# Mutating a minibinder against a Pleosporales ABM domain protein

The target was an ABM domain-containing protein from Pleosporales, possibly a single domain of it. The site spanned several strands, their neighbouring loops and part of a helix.

Target sequence: MTGILTTARLVFKDTSAREKAIEAFRKIIAFTTSNEPEVLQYVCALPVEDKSGTDIYMIEEYANQAASDAHLATKPVQDLIQLFTTGDVLAGPPEVHNCPVQHKKSLGQPLLVSSNPGIVLLHSTSTGADAWAKAVEDINELSFSAVVEDDETKGVPVGIDFR

Starting 83-residue binder: SIEKFVENLKKIEGENSPVVRVFEKLAEMFSEDEYLEKISVYNLGNNRLLIYLYYEDDDGSSYSEWVSVDLDDEDDLEDFLSR

Predicted complex (target, then binder):
Amino acid sequence: MTGILTTARLVFKDTSAREKAIEAFRKIIAFTTSNEPEVLQYVCALPVEDKSGTDIYMIEEYANQAASDAHLATKPVQDLIQLFTTGDVLAGPPEVHNCPVQHKKSLGQPLLVSSNPGIVLLHSTSTGADAWAKAVEDINELSFSAVVEDDETKGVPVGIDFR
Amino acid sequence: SIEKFVENLKKIEGENSPVVRVFEKLAEMFSEDEYLEKISVYNLGNNRLLIYLYYEDDDGSSYSEWVSVDLDDEDDLEDFLSR
């Protein structure tokens, strides 16, 4: 069973536009927490260095492609998609990476919305997936690590996240 | 340990790699700041890291933040390394 890790960078036209997206994500998280046990992580991050208040970063983990497809079909996610396509809130196209998981090591609980995540992910074009998997094998205190394939540049090695 | 991971990462990425420099700083922060309890690092693609820092003091009060670092932007990298 191949897990999917999705990362996204969303840049909004202004703080007000981002606020609309934050509210839409809150609705998704409330729905997903109660109804989608195969969505293993769903993290909405607002970085402190973003002084304009226009960025959202998403980290999403799905147990498999079917879980990812089902998530996209849900009403709250479709509402978010409608907001992004017709609501004139984005400053540019989303940067999205949909990455099949090649190797995973996890000690922790799924992370849906958290102020305390224990998950480390690396994408790296300079490093082979096997080398990264070996690098974390003997690190017994990792909460989570995953090596993924970058879906935009197929065949490029991807990195390992470390906590 | 994060220090062991940094050692392993240097063998993969090289000692002066921006990602290695970030993890070395994180290891330093863990060792020097008694209130820093948890660090998470995400690689978002295009050489951007998203870092979670969780602090907890002696009375259980907590503070956390997300930090984004563009590894291709030397000013952004140096801002993080100066923490």

All structures and binding outcomes here came from computational prediction, and none was measured. Each step mutated the incumbent, the best binder so far, and was compared with it.

## Helix 1 and strand 3

Step 1, p.Phe5Glu/p.Trp66Val, made predicted binding much weaker. Phe5 had rested on target Trp132, Val136 and Phe162, and Trp66 on target Val43, Ala45 and Pro117. The variant could not be placed reliably. Putting a charge against one hydrophobic patch while uncovering another probably cost too much.

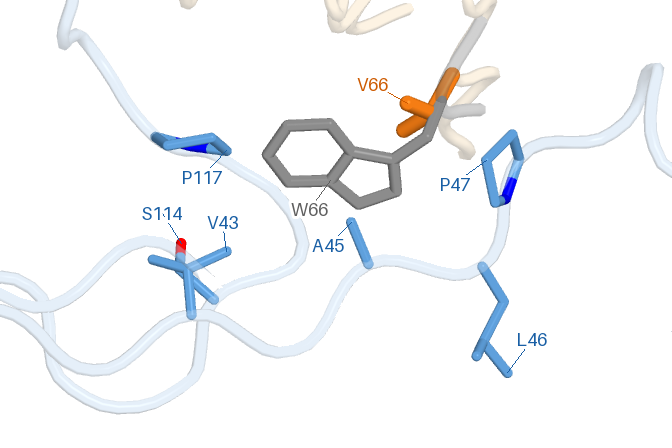
p.Trp66Val laid onto the earlier pose near target Val43, Ala45 and Pro117, with the old side chain gray, the new one orange and target residues blue. Only one of the repeated predictions is pictured each time, with dashes for its possible hydrogen bonds; a bond that most other predictions lack is treated as absent in the text.

In step 2, p.Glu13Tyr/p.Trp66Leu/p.Ser68Asn, predicted affinity decreased sharply. Glu13 had hydrogen-bonded to target Ser124, Ser126 and Thr127, and Ser68 to target Glu49 and Tyr57. Again no trustworthy pose emerged. Both steps had shrunk Trp66, suggesting that its broad ring mattered, though neither isolated it.

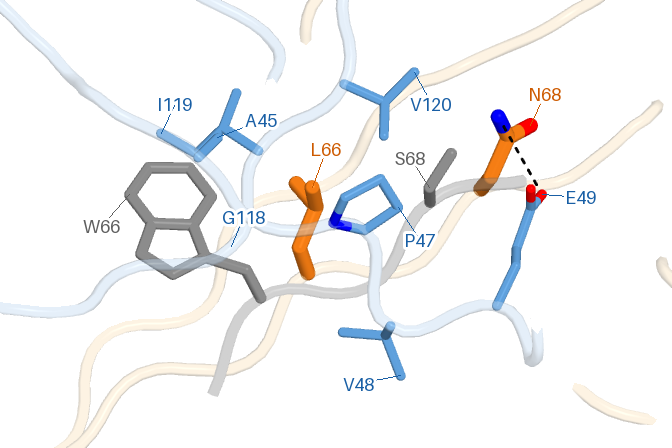
p.Trp66Leu/p.Ser68Asn with target Ala45, Pro47, Val48 and Glu49.

## Strand 1 and the helices

Step 3 introduced p.Ile2Ala/p.Val41Gln/p.Tyr42Met, and predicted binding was weaker. Ile2 had touched target Phe162, Val41 had paired its backbone with target Leu121, and Tyr42 had covered target Ile59, Ile119 and Leu121. The new pose was uncertain, so lost hydrophobic packing was only a plausible explanation.

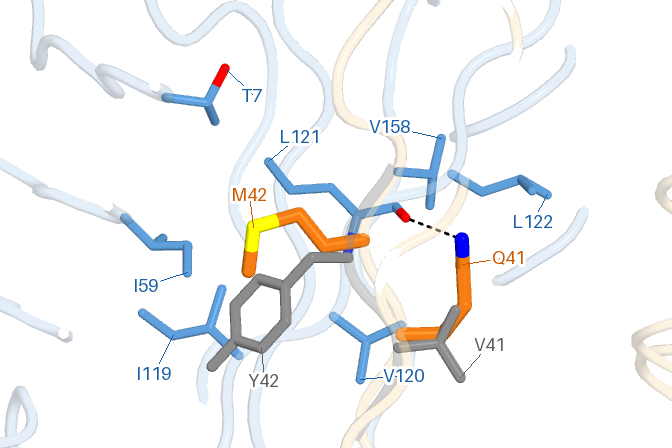
p.Val41Gln/p.Tyr42Met with target Ile59, Ile119, Val120 and Leu121.

With p.Ile2Met/p.Leu44Val in step 4, predicted affinity increased. Met2 still met target Phe162, and Val44 still lay on target Thr7 and Tyr57, although a backbone hydrogen bond to target His97 disappeared. Binder Val41 gained backbone pairing with target Val120. Valine favors strand geometry and may have helped the strands align. This variant became the incumbent.

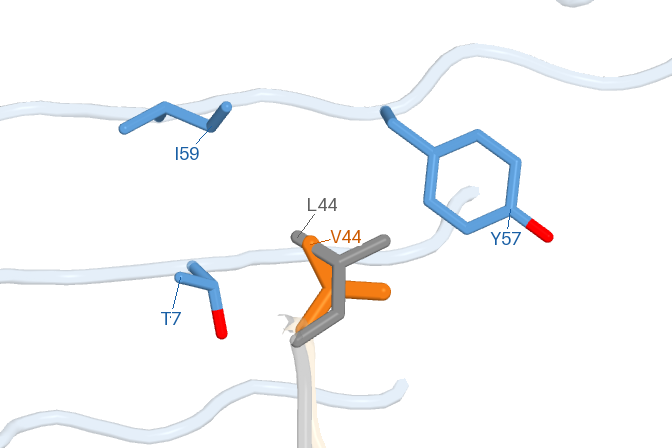
p.Leu44Val with target Thr7, Tyr57 and Ile59.

Predicted binding was stronger after step 5, p.Phe5Ile/p.Ser68Ala. Ile5 kept target Trp132, Ile160 and Phe162 while releasing Val136 and Ile139, so an aliphatic side chain apparently sufficed there. On strand 3, Ala68 retained the backbone bond to target Glu49 and added packing on target Tyr57. Binder Arg48 also formed a salt bridge with target Glu95. Both mutations were carried forward, their separate contributions unknown.

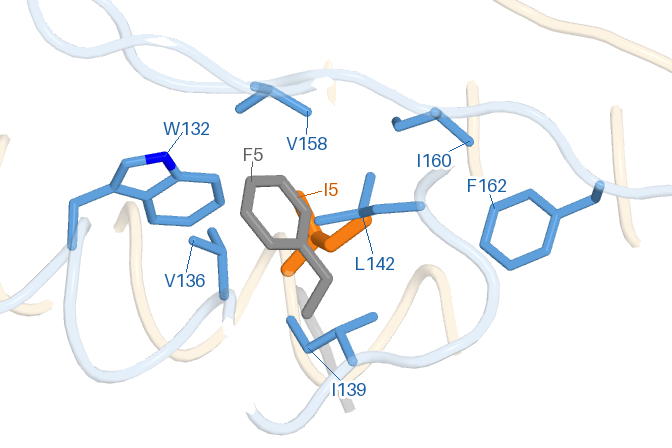
p.Phe5Ile with target Trp132, Val136, Ile139, Ile160 and Phe162.

Step 6, p.Phe23Met/p.Arg83Val, left predicted affinity about the same. Phe23 in helix 2 had leaned on target Val158 and Ile160, while the terminal Arg83 had only grazed target Val48. Neither replacement held a steady contact, which suggested that these interactions contributed little. The incumbent stayed.

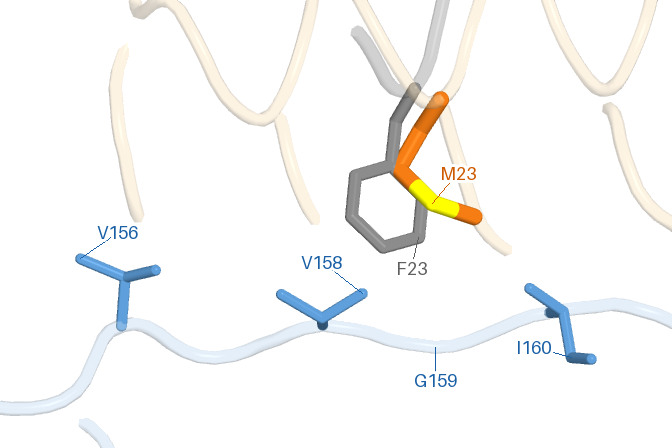
p.Phe23Met with target Val156, Val158 and Ile160.

For step 7, p.Asn43Phe/p.Val44Leu, predicted affinity decreased. Phe43 gave up asparagine's hydrogen bond to the target Lys154 backbone, but extended its packing from target Leu122 to Leu121 and His123 and made backbone bonds to both. Leu44 touched the same residues as valine. The added contacts did not explain the decline, though the loss of binder Arg48's salt bridge may have contributed.

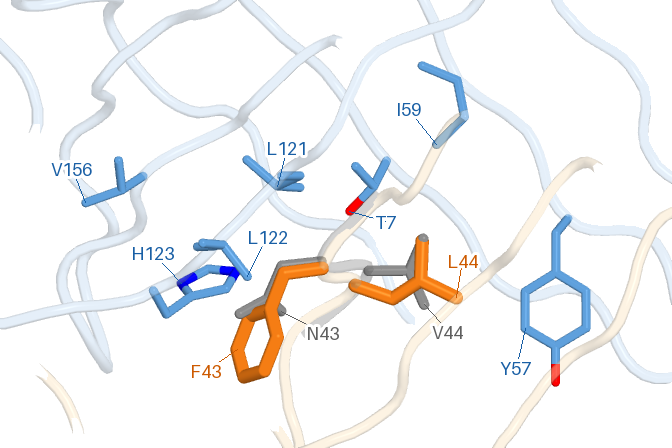
p.Asn43Phe/p.Val44Leu with target Thr7, Tyr57, Leu121, Leu122 and His123.

## Around the turn between strands 1 and 2

Step 8 combined p.Ser1Phe/p.Gly45Asp/p.Arg48Trp, and predicted binding became far weaker. Phe1 packed on target Ile139, Glu141 and Phe162, which serine had merely brushed. Asp45 hydrogen-bonded to target His97 but brought negative charge close to target Glu95. Trp48 lay on target Arg9 and Tyr57, removing a like-charge pairing with Arg9 but also the salt bridge to Glu95. Binder Asn46 lost its bond to that glutamate too. Poorer electrostatics there probably outweighed the new packing.

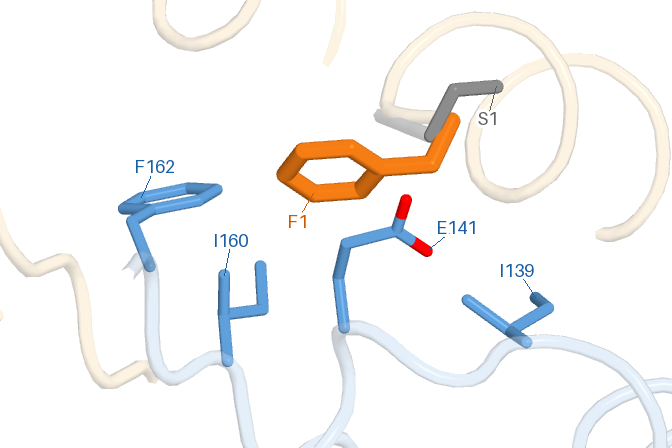
p.Ser1Phe with target Ile139, Glu141 and Phe162.

Step 9, p.Phe30Trp/p.Gly45Gln, weakened predicted binding. Trp30 in helix 2 kept the contact with target Phe162. Where glycine had hardly reached the target, Gln45 bonded to its Thr7 and packed on its His97. The contacts offered no clear cause. Both replacements of Gly45 accompanied declines, so the approach to the turn may have needed glycine's flexibility or small size.

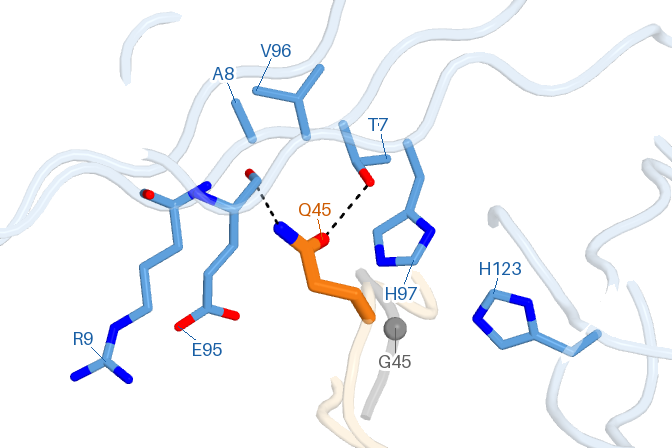
p.Gly45Gln with target Thr7, Glu95 and His97.

## The binder's sheet and flanking helices

Predicted affinity was essentially unchanged in step 10, p.Phe30Tyr/p.Leu50Ile. Tyr30 met target Phe162 as before. Ile50, on strand 2, kept target Tyr57 and Ile59 but lost Ala45. These conservative swaps seemed tolerated, and neither was kept.

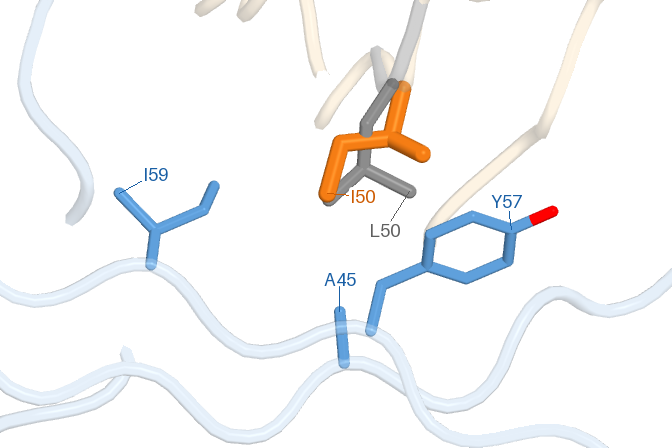
p.Leu50Ile with target Ala45, Tyr57 and Ile59.

Step 11, p.Lys4Asp/p.Val67Leu, made little difference to predicted binding. Residue 4 touched target Ile139 with either charge, suggesting that charge was unimportant there. Leu67 reached target Glu49, which valine had only skimmed, but offered nothing to complement its carboxylate. The incumbent remained.

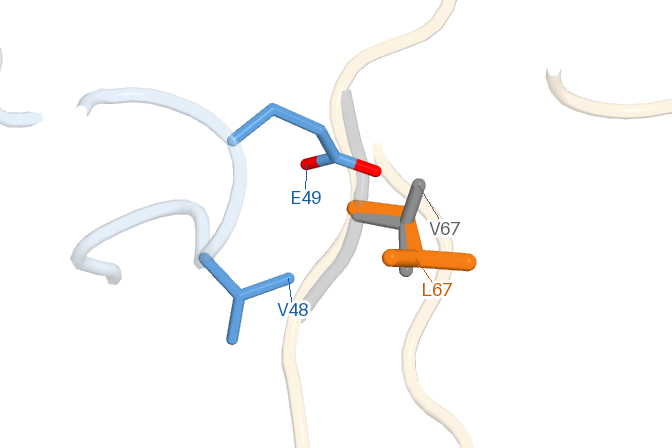
p.Val67Leu with target Val48 and Glu49.

After p.Tyr42Gln/p.Val44Tyr in step 12, predicted affinity decreased greatly. Tyr42 had covered target Ile59, Pro117, Ile119 and Val120, whereas Gln42 touched Ile59 and Leu121. Tyr44 reached beyond valine's contacts to target Ala8 and Ile59 and bonded to the target Met58 backbone. A polar amide probably suited this hydrophobic surface poorly, and the larger residue 44 may have crowded it.

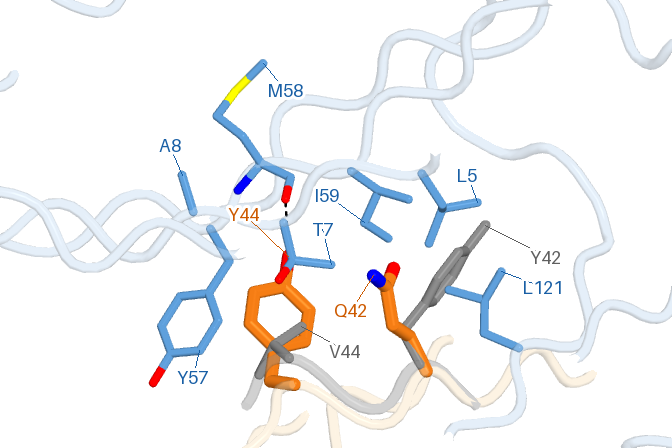
p.Tyr42Gln/p.Val44Tyr with target Thr7, Ala8, Tyr57, Met58, Ile59 and Leu121.

Step 13, p.Asn8Trp/p.Ser40Val/p.Ala68Trp, gave much weaker predicted binding. The binder shifted position. Trp8 lacked steady contacts where asparagine had met target Trp132. Residue 40 moved from the vicinity of target Gly118 to Pro93, and residue 68 left target Pro47, Glu49 and Tyr57 for Ile81. The added bulk probably could not fit the earlier arrangement.

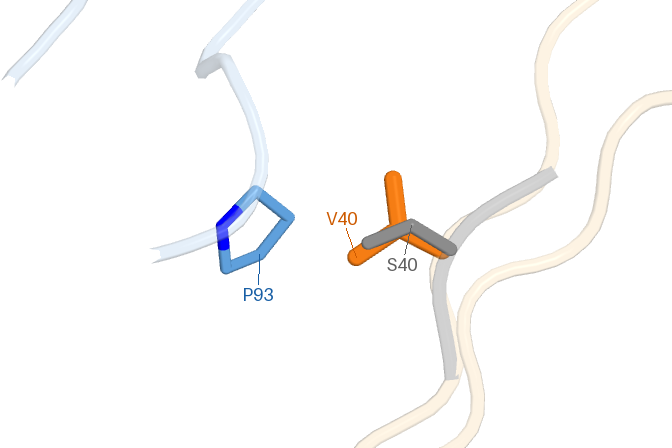
p.Ser40Val with target Pro93, the old binder laid onto the new pose.

In step 14, p.Phe30Met/p.Lys38Ser/p.Val67Arg, predicted affinity increased. Met30 preserved packing on target Phe162, while Ser38 gave up lysine's contact with target Asp161. Arg67 lay along target Val48 and formed a salt bridge with target Glu49. Binder Ser40 also gained a hydrogen bond to the target Gly118 backbone. The charge pair was a plausible contributor, since leucine at 67 had brought no evident gain, but it was not tested alone. All three mutations entered the incumbent.

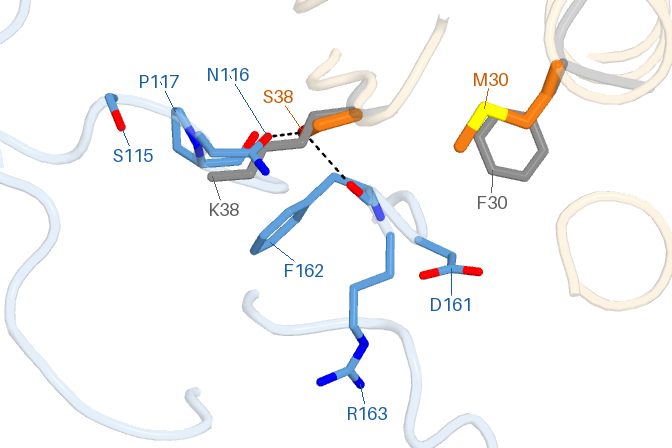
p.Phe30Met/p.Lys38Ser with target Asp161, Phe162 and Arg163.

Step 15, p.Ser40Gln/p.Tyr42Gln/p.Leu50Phe, left predicted binding far weaker. Gln40 kept serine's bond to target Gly118 but lost the one to Pro117. Gln42 again set an amide against hydrophobic residues, here target Ile59, Ile119 and Leu121. Phe50 spread from target Tyr57 onto Ala45 and Pro47, while binder Trp66 and Ala68 lost Pro47, perhaps displaced by the new ring.

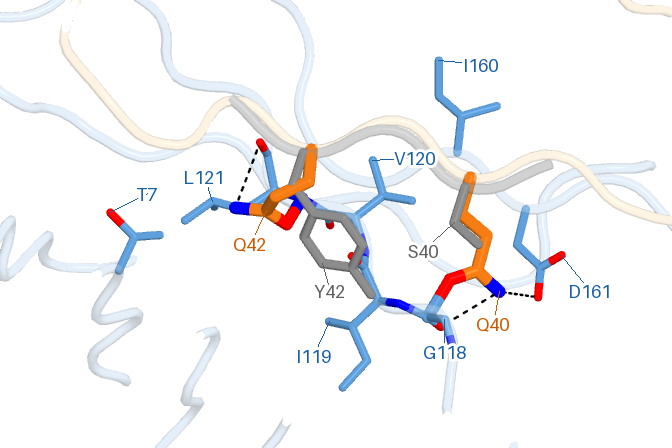
p.Ser40Gln/p.Tyr42Gln with target Gly118, Ile119, Leu121 and Asp161.

## What the target wanted

The best design came from step 14 and carried p.Ile2Met/p.Phe5Ile/p.Phe30Met/p.Lys38Ser/p.Leu44Val/p.Val67Arg/p.Ser68Ala. Its predicted binding was far stronger than the starting binder's, and its interface was modelled with confidence.

Final sequence: SMEKIVENLKKIEGENSPVVRVFEKLAEMMSEDEYLESISVYNVGNNRLLIYLYYEDDDGSSYSEWRAVDLDDEDDLEDFLSR

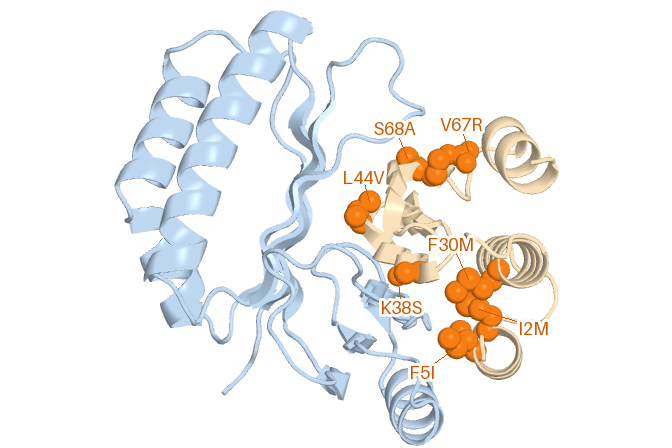
The whole final complex, with the target pale blue, the binder pale orange and side chains that differ from the start as orange spheres.

The predictions favored a binder strand that paired, through Val41 and Asn43, with the backbone of target Ile119 to Leu121. Around it they favored hydrophobic cover: binder Tyr42 on target Ile59 and Ile119, compact Val44 on target Thr7 and Tyr57, and broad Trp66 over target Val43, Ala45 and Pro47. In the binder's helices, aliphatic Ile5 and Ile12 suited target Trp132, and Met30 suited target Phe162. Arginines at binder positions 48 and 67 complemented target Glu95 and Glu49.

Because mutations always came in groups, these preferences remained inferences. The predictions favored keeping binder positions 40, 45 and 68 small, and avoiding replacement of Tyr42, a smaller residue at 66, or acidic residues facing the target's Trp132 patch or Glu95.